Designing a nanobody against the thioesterase PaaI

The nanobody in this example covers a mostly greasy surface of its target. Isoleucines from the target's strands are joined there by alanine and phenylalanine from a helix, and more polar residues come from the start of the target chain and from its lysine-bearing tail. The target is acyl-coenzyme A thioesterase PaaI, an enzyme that cleaves the thioester bond of acyl-CoA molecules. All structures and binding outcomes here are computed predictions; nothing was measured in the laboratory.

Target sequence: MMQHDGFSKWLGIEIIEIKEGYSKIKMKIRAEMVNGFGIIHGGIAFSLADSAFAFACNNRNVLSVALDTSINFIKPIHIGDELTAEAKELHNGKSTGLYHISISNQNNHEVAVFKGLCYRTDKKLIEK
Starting nanobody: QVKLEESGGGLVQAGGSLRLSCAASERTSSNIFTAWFRQAPGAEREFVAVIMWINGNTYYADSVKGRFTISRDNAKVTVYLQMNNLKREDTAVYFCAVDFLFYMSSDENEYDYWGQGTQVTVSS

Modelled complex:
Amino acid sequence: MMQHDGFSKWLGIEIIEIKEGYSKIKMKIRAEMVNGFGIIHGGIAFSLADSAFAFACNNRNVLSVALDTSINFIKPIHIGDELTAEAKELHNGKSTGLYHISISNQNNHEVAVFKGLCYRTDKKLIEK
Amino acid sequence: QVKLEESGGGLVQAGGSLRLSCAASERTSSNIFTAWFRQAPGAEREFVAVIMWINGNTYYADSVKGRFTISRDNAKVTVYLQMNNLKREDTAVYFCAVDFLFYMSSDENEYDYWGQGTQVTVSS
Repeated sequence: MMQHDGFSKWLGIEIIEIKEGYSKIKMKIRAEMVNGFGIIHGGIAFSLADSAFAFACNNRNVLSVALDTSINFIKPIHIGDELTAEAKELHNGKSTGLYHISISNQNNHEVAVFKGLCYRTDKKLIEK
Repeated sequence: QVKLEESGGGLVQAGGSLRLSCAASERTSSNIFTAWFRQAPGAEREFVAVIMWINGNTYYADSVKGRFTISRDNAKVTVYLQMNNLKREDTAVYFCAVDFLFYMSSDENEYDYWGQGTQVTVSS
């Protein structure tokens, strides 16, 4: 990836916890994250969930890449919201992994749910 | 833009110790991992160690495991590499590197932000 941290840096992602098959991250919704109609870009919530997914599926020292993702937007997201994404591994296979990501706001209301299926390559992330 | 400054290099006798420092100009959410790499004259740059800031998890190259310890000081925004029982083969320029990554990595091509390096020379 030629610029693999630039977009995540712009999002302002803050890591709360990462462990095997799990991640919990957060971000604050800023005014520049709205479209020309003043409506928050759905891609912002997607990108937060996708980041949590990437952290969760890549903490086993095997490079894992997204095969399929989907998101359902449940509740509105407003400027100033603090969103928390929590990724949990549902299934860990040799070639694939399945993850559920819940996004909640500062009032603990679920605003989106995300499902991610990854492919586990043969490439180790740390070569000894 | 984050700037990295390595220090602590020098000349040391085999069996000796040195501690390298990698000071960052600022801590940002983008500095998830800090890694050390080294490059001997005429050789490719090779991975030494990496640390994840949030939890302190570390990984080491097999050639340095048990002799080198990577650590961090959150207050000083500084990562250290304690090098013990140094061998002639450890002679190299040592570089620290940072990036926002979704995973820890020993691949130098994953890191975009590098220090200028500090020379470590181990005499026989």

Residues are numbered sequentially along each chain shown. A mutation such as S29R replaces the binder's serine 29 with arginine.

In the starting model, the binder's I32 (CDR1) and I54 (CDR2) rested on the target's I15, and M52 (CDR2) on I18. F47 (framework) and Y59 (CDR2) lay against I126 in the target's tail. CDR3 did the most: F100 and F102 covered S8, S51, A54 and F55, Y103 reached N58, L63 and L125, S106 hydrogen-bonded to the tail, and D107 formed a salt bridge with K123. This design was the first baseline. A trial's mutations were carried forward only if the trial was predicted to beat the baseline.

Trial 1 combined S29R+I54L+F102W+D107I. Computed binding went down, and the baseline stayed. S29 in CDR1 had only grazed the target's I13, while I54 covered I15, F102 covered S51, A54 and F55, and D107 paired with K123. With the mutations in place, the model gave no placement of the binder that could be trusted. One likely cost is D107I, since isoleucine has no charge to offer the target's lysine, but the four changes were not tested apart.

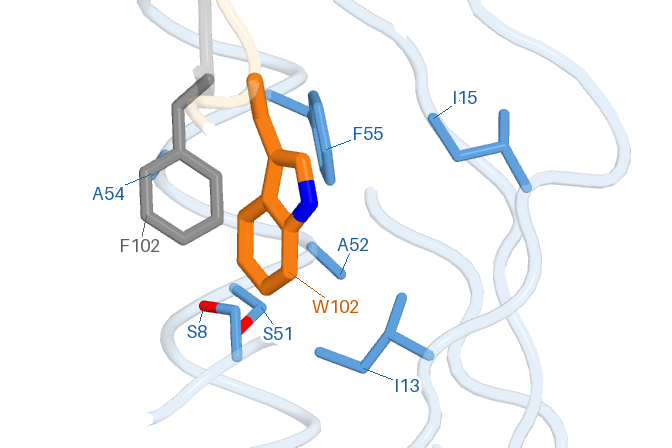
F102W, with the old side chain in gray, the new one in orange and target residues including S51, A54 and F55 in blue. The close-ups each come from a single predicted structure, whose polar contacts are dashed; some don't hold up in repeat predictions, and the text doesn't count them.

Trial 2 combined I32A+Y103L+S106F+D112A. The variant was less likely to bind than the baseline, by the model, and was dropped. Before the change, I32 rested on I15, Y103 covered N58, L63 and L125, and S106 hydrogen-bonded to the backbone of L125 and E127; D112, also in CDR3, only brushed H4. No reliable arrangement was predicted afterwards. Phenylalanine cannot make the hydrogen bonds of the serine side chain, which may have contributed.

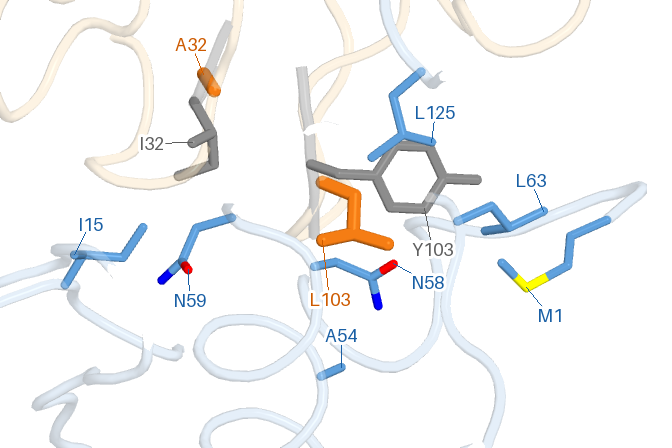
Y103L and I32A, laid onto the baseline's pose, near the target's I15, N58, L63 and L125.

Trial 3 combined S29R+S30A+Y59L+F100Y. It came out behind the baseline in the prediction, and none of it was kept. The two CDR1 serines had made only slight contact, S29 with I13 and S30 with K9. Y59 lay on I126, and F100 on S8 and F55. The modelled variant had no dependable pose. Leucine is smaller than tyrosine and may cover less of I126, though any of the four mutations could be responsible.

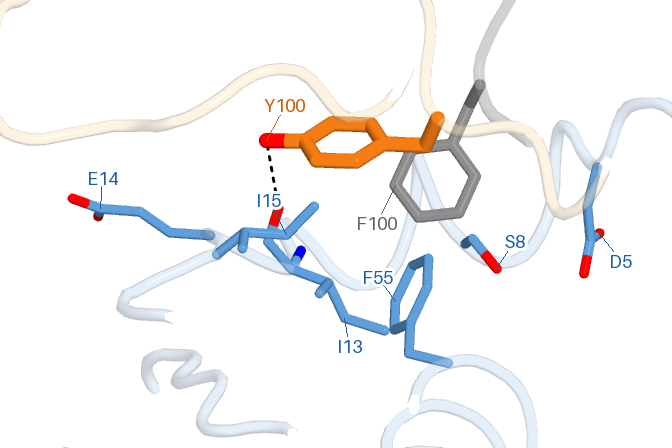
F100Y, near the target's S8, I15 and F55.

Trial 4 paired two CDR3 mutations, D99L+E110K. The pair was inferior by the score, so the baseline did not change. D99 had hydrogen-bonded to the target's H4 and rested against it, and the backbone of E110 had hydrogen-bonded to the same histidine. Neither contact could be placed with confidence afterwards. Leucine's side chain cannot hydrogen-bond, a possible cost, but the pairing hides which mutation mattered.

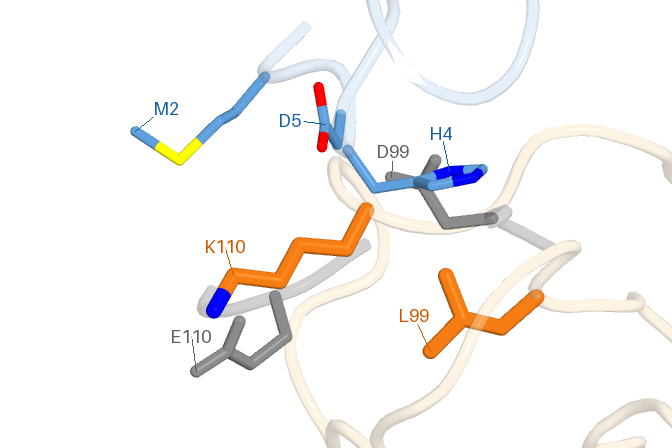
D99L and E110K, near the target's M2, H4 and D5.

Trial 5 combined I32P+F100N+F102G+Y113T. This variant was predicted to bind more weakly than the baseline and was set aside. I32 had covered I15, F100 had covered S8 and F55, and F102 had covered S51, A54 and F55, while Y113 at the end of CDR3 had barely met K9. The prediction no longer settled on a credible complex. Glycine has no side chain to cover A54 and F55, and asparagine is smaller and more polar than phenylalanine, so lost greasy contact is a reasonable inference.

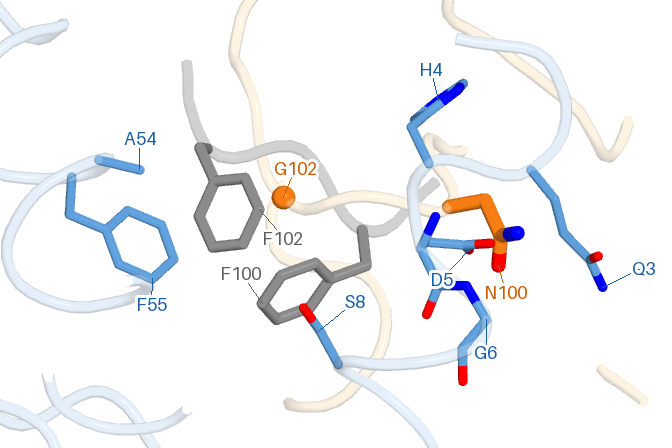
F102G and F100N, laid onto the baseline's pose, near the target's S8, A54 and F55.

Trial 6 paired F33Y+D99L. Computed binding was essentially unchanged, and the baseline was retained. F33 in CDR1 had no steady contact with the target, and neither did Y33. L99 kept only a light touch on H4 in place of the aspartate's hydrogen bond. Elsewhere, I32 gained contact with F55 while F100 lost S8. These small exchanges may have offset one another; at least in this pairing, losing the D99 hydrogen bond did not bring a clear penalty.

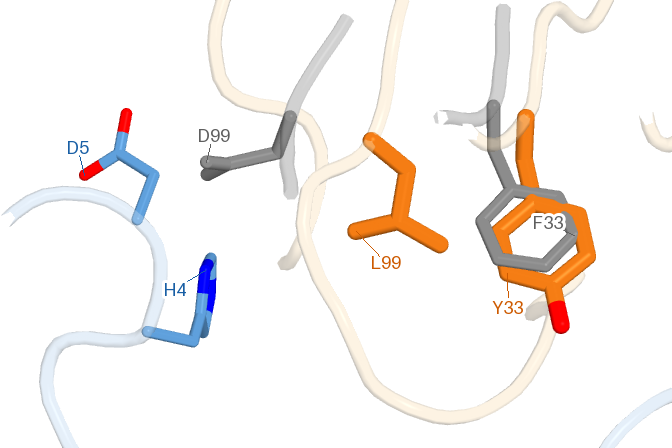
D99L and F33Y, with the target's H4 and D5.

Trial 7 paired Y103S+D107R in CDR3. The variant ranked below the baseline in computed binding and was not carried forward. Y103 had spread over N58, L63 and L125, and D107 had formed its salt bridge with K123. No firm pose was predicted for the variant. Arginine would set a positive charge facing the target's positive lysine, a probable source of repulsion, while serine lacks the tyrosine's ring; the trial cannot weigh the two.

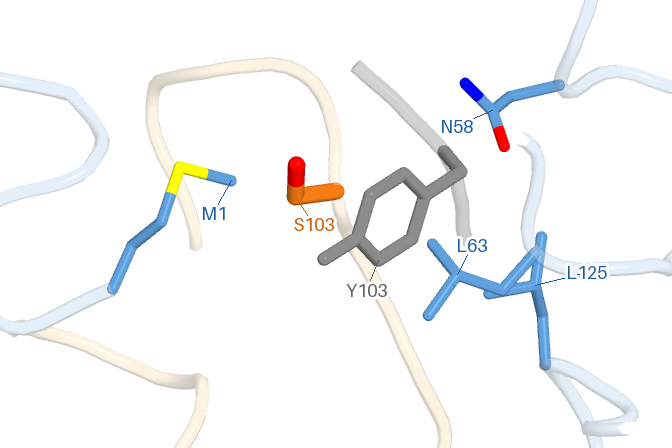
Y103S, laid onto the baseline's pose, near the target's N58, L63 and L125.

Trial 8 paired S29L+N55G. By the model it was less likely to bind than the baseline, which stayed in place. S29 had only grazed I13, and N55 in CDR2 had made a similarly slight contact with I18. The interface could not be modelled confidently after the change. Such minor contacts do not explain the result.

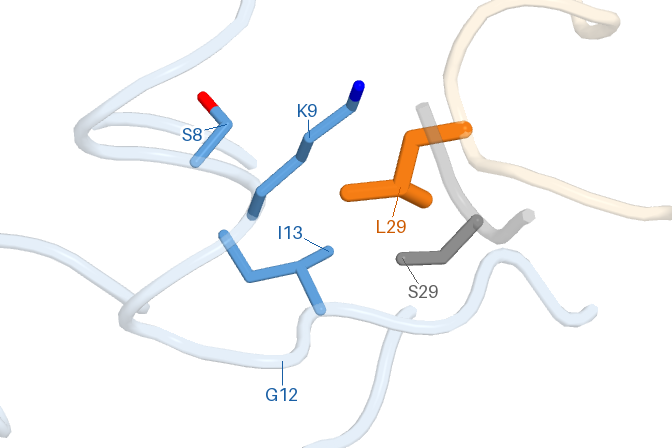
S29L, near the target's K9, G12 and I13.

Trial 9 tested E110K alone. It was inferior to the baseline by the score and was dropped. The backbone of E110 had hydrogen-bonded to H4, and with lysine there the model offered no convincing pose. The mutation reverses the side chain's charge, but the bond to H4 came from the backbone, so the contacts leave the cause unclear.

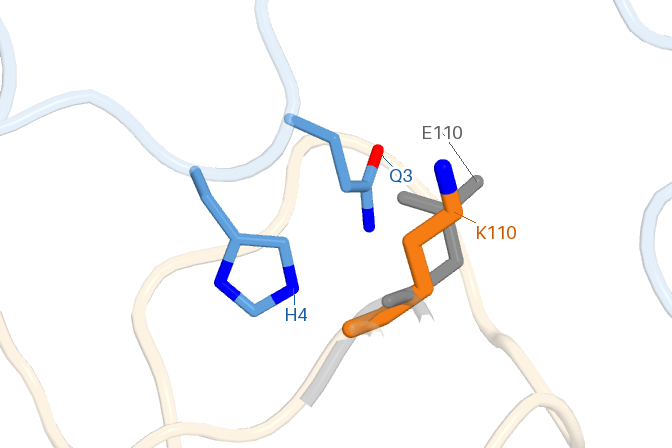
E110K, near the target's Q3 and H4.

Trial 10 combined N31L+D99L+F102Y+N109T. It came out ahead of the baseline in the prediction, and all four mutations were carried forward. N31 in CDR1 had no steady contact before or after. D99 gave up its contacts with H4, and N109 in CDR3 its light touch on the same residue. Y102 stayed on A54 and F55, losing S51 but gaining N58. I54 now also reached I16 and I18, and M104 reached N61, while F100 lost S8. Tyrosine keeps an aromatic ring and adds a polar hydroxyl, which may suit a patch that is both greasy and polar. The gain belongs to the set, since no mutation was isolated.

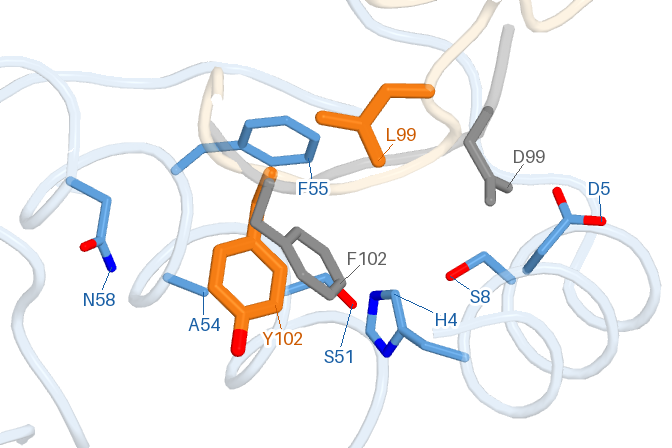
F102Y and D99L, near the target's H4, A54, F55 and N58.

Trial 11 combined S30Q+V50W+S106V+D112I on the new baseline. The variant was predicted to bind far more weakly and was rejected. S30 had lightly touched I13, V50 in CDR2 had lightly touched I126, and D112 had lightly touched M2. S106 was the substantial contact, resting on I126, hydrogen-bonding to the backbone of E127 and pairing backbone to backbone with L125. No trustworthy pose remained. Valine's side chain cannot hydrogen-bond, which fits the loss, but the much larger tryptophan at position 50 could equally have contributed.

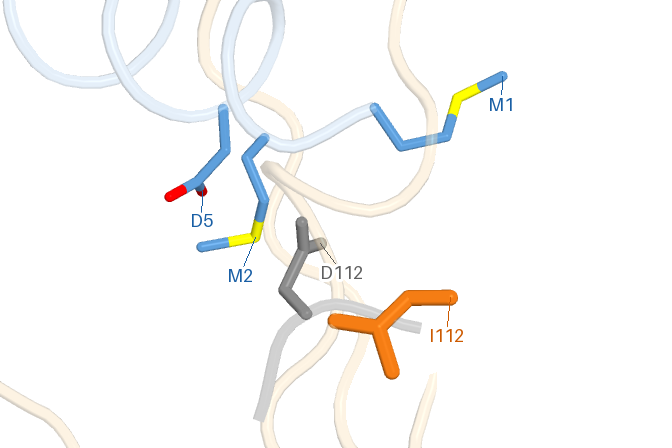
D112I, laid onto the baseline's pose, near the target's M1, M2 and D5.

Trial 12 returned to E110K alone, now in the background set by trial 10. Computed binding went up, and K110 joined the baseline. In this background E110 had no steady contact with the target, whereas K110 lightly touched M1 and Q3. So slight a contact does not account for the gain. The comparison with trial 9 does show that the predicted effect of this mutation depends on the residues around it.

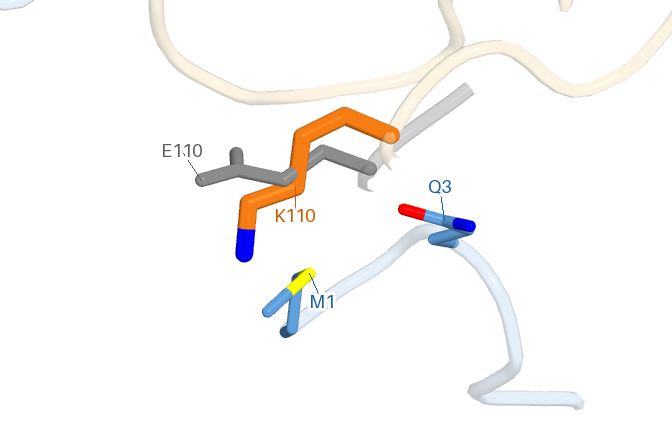
E110K, near the target's M1 and Q3.

Trial 13 paired N55H+S105R. It fell far behind the baseline in the prediction, and neither mutation was kept. The side chain of N55 had been hydrogen-bonded to the backbone of I18, and S105 in CDR3 had lightly touched L125 and I126. The model lost any confident arrangement. Arginine is much larger than serine and may not fit beside the target's tail, although the loss of asparagine could also have counted.

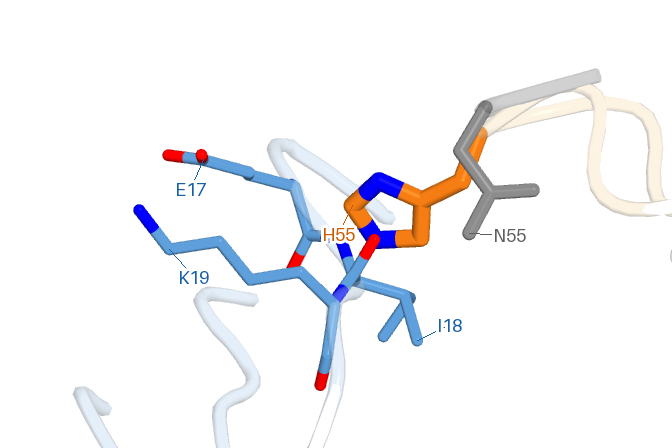
N55H, laid onto the baseline's pose, near the target's E17, I18 and K19.

Trial 14 combined S29I+I54Y+F100L+T109G. The variant was far less likely to bind, by the model, and the baseline stood. I29 did gain contact with K9, I13 and I15. Against that, Y54 kept I15 but lost I16 and I18, and L100 moved from S8 and K9 to Q3 and D5. M52 lost F55, and M104 lost N61 and L125. Position 109 made no steady contact either way. The larger, more polar tyrosine may suit the isoleucine strands less well than isoleucine, but the contributions cannot be separated.

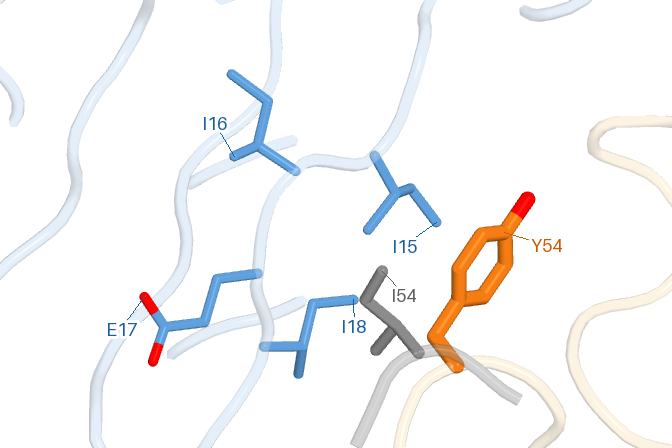
I54Y, near the target's I15, I16 and I18.

Trial 15 paired F33Y+L101G. It was predicted to bind more tightly than the baseline, and both mutations were carried forward. Position 33 again had no steady contact. L101 in CDR3 had brushed M2, Q3 and F55, and G101 still brushed Q3 and F55. Nearby, the backbones of Y102 and Y103 gained hydrogen bonds to Q3, and Y102 gained contact with S8, while M52 lost F55. Glycine is small and flexible, which may have let the loop settle closer, but F33Y was not separated from it.

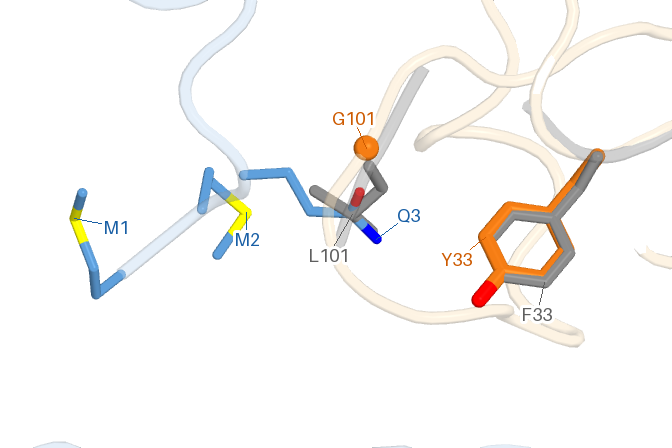
L101G and F33Y, near the target's M1, M2 and Q3.

Trial 16 tested S105Y alone. It was far inferior to the baseline by the score and was rejected. S105 had only touched L125 and I126 lightly, and no reliable pose was predicted with tyrosine. The likely reason is size: a bulky ring may not fit where a small serine did.

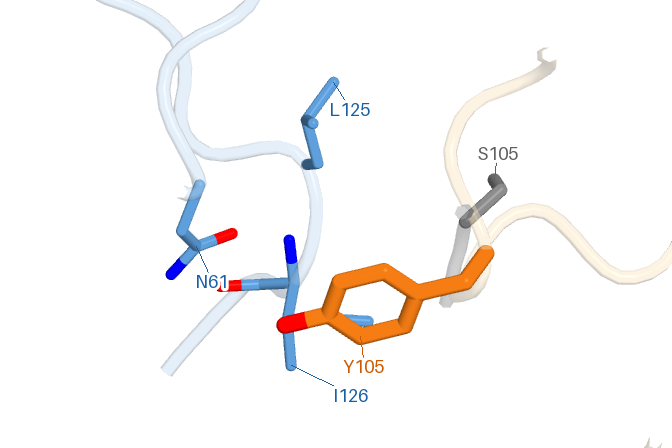
S105Y, laid onto the baseline's pose, near the target's N61, L125 and I126.

The overall best design was therefore the baseline set in trial 15, predicted to bind far better than the starting nanobody. It carries N31L+F33Y+D99L+L101G+F102Y+N109T+E110K.

Final nanobody: QVKLEESGGGLVQAGGSLRLSCAASERTSSLIYTAWFRQAPGAEREFVAVIMWINGNTYYADSVKGRFTISRDNAKVTVYLQMNNLKREDTAVYFCAVLFGYYMSSDETKYDYWGQGTQVTVSS

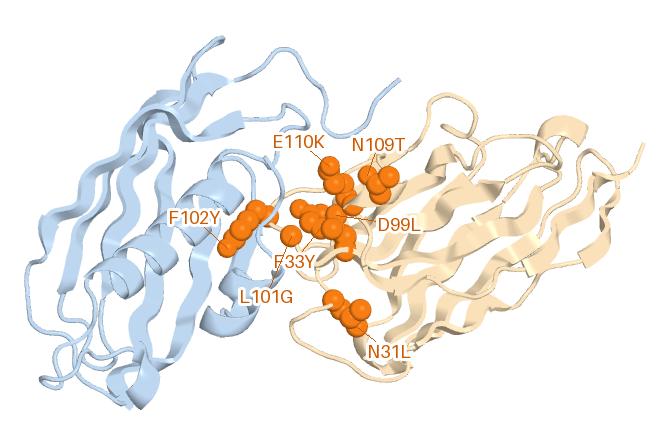
The whole final complex, with the target in pale blue, the binder in pale orange and the changed side chains as orange spheres.

Taken together, the predictions favor a binder that meets the target's isoleucine strands with greasy side chains: I32 on I15 and F55, M52 on I18, and I54 on I15, I16 and I18. Every replacement tried at 32 or 54 came in a losing set, though never alone. N55 adds a side-chain hydrogen bond to the backbone of I18, and both of its replacements also lost in company.

In CDR3, an aromatic residue is favored at 102, where tyrosine covers A54 and F55 and hydrogen-bonds to S8 and S51 in the final model. Tryptophan and glycine there belonged to losing sets, so a ring alone may not be enough. F100 on S8 and K9, and Y103 on Q3, N58, L63 and L125, also look worth keeping. L99 rests on Q3, but D99L appeared in losing, neutral and winning sets, so its own value is uncertain.

Along the tail, F47, Y59 and M104 cover I126, and S106 supplies side-chain hydrogen bonds that phenylalanine and valine cannot. Position 105 should stay small: tyrosine alone was strongly disfavored, and arginine lost in a pair. Removing or reversing the charge of D107 is best avoided, with some doubt, because both attempts had partners and its salt bridge is not among the final model's main contacts. Lysine at 110 is favored only in the later background, a reminder to retest a mutation when its surroundings change.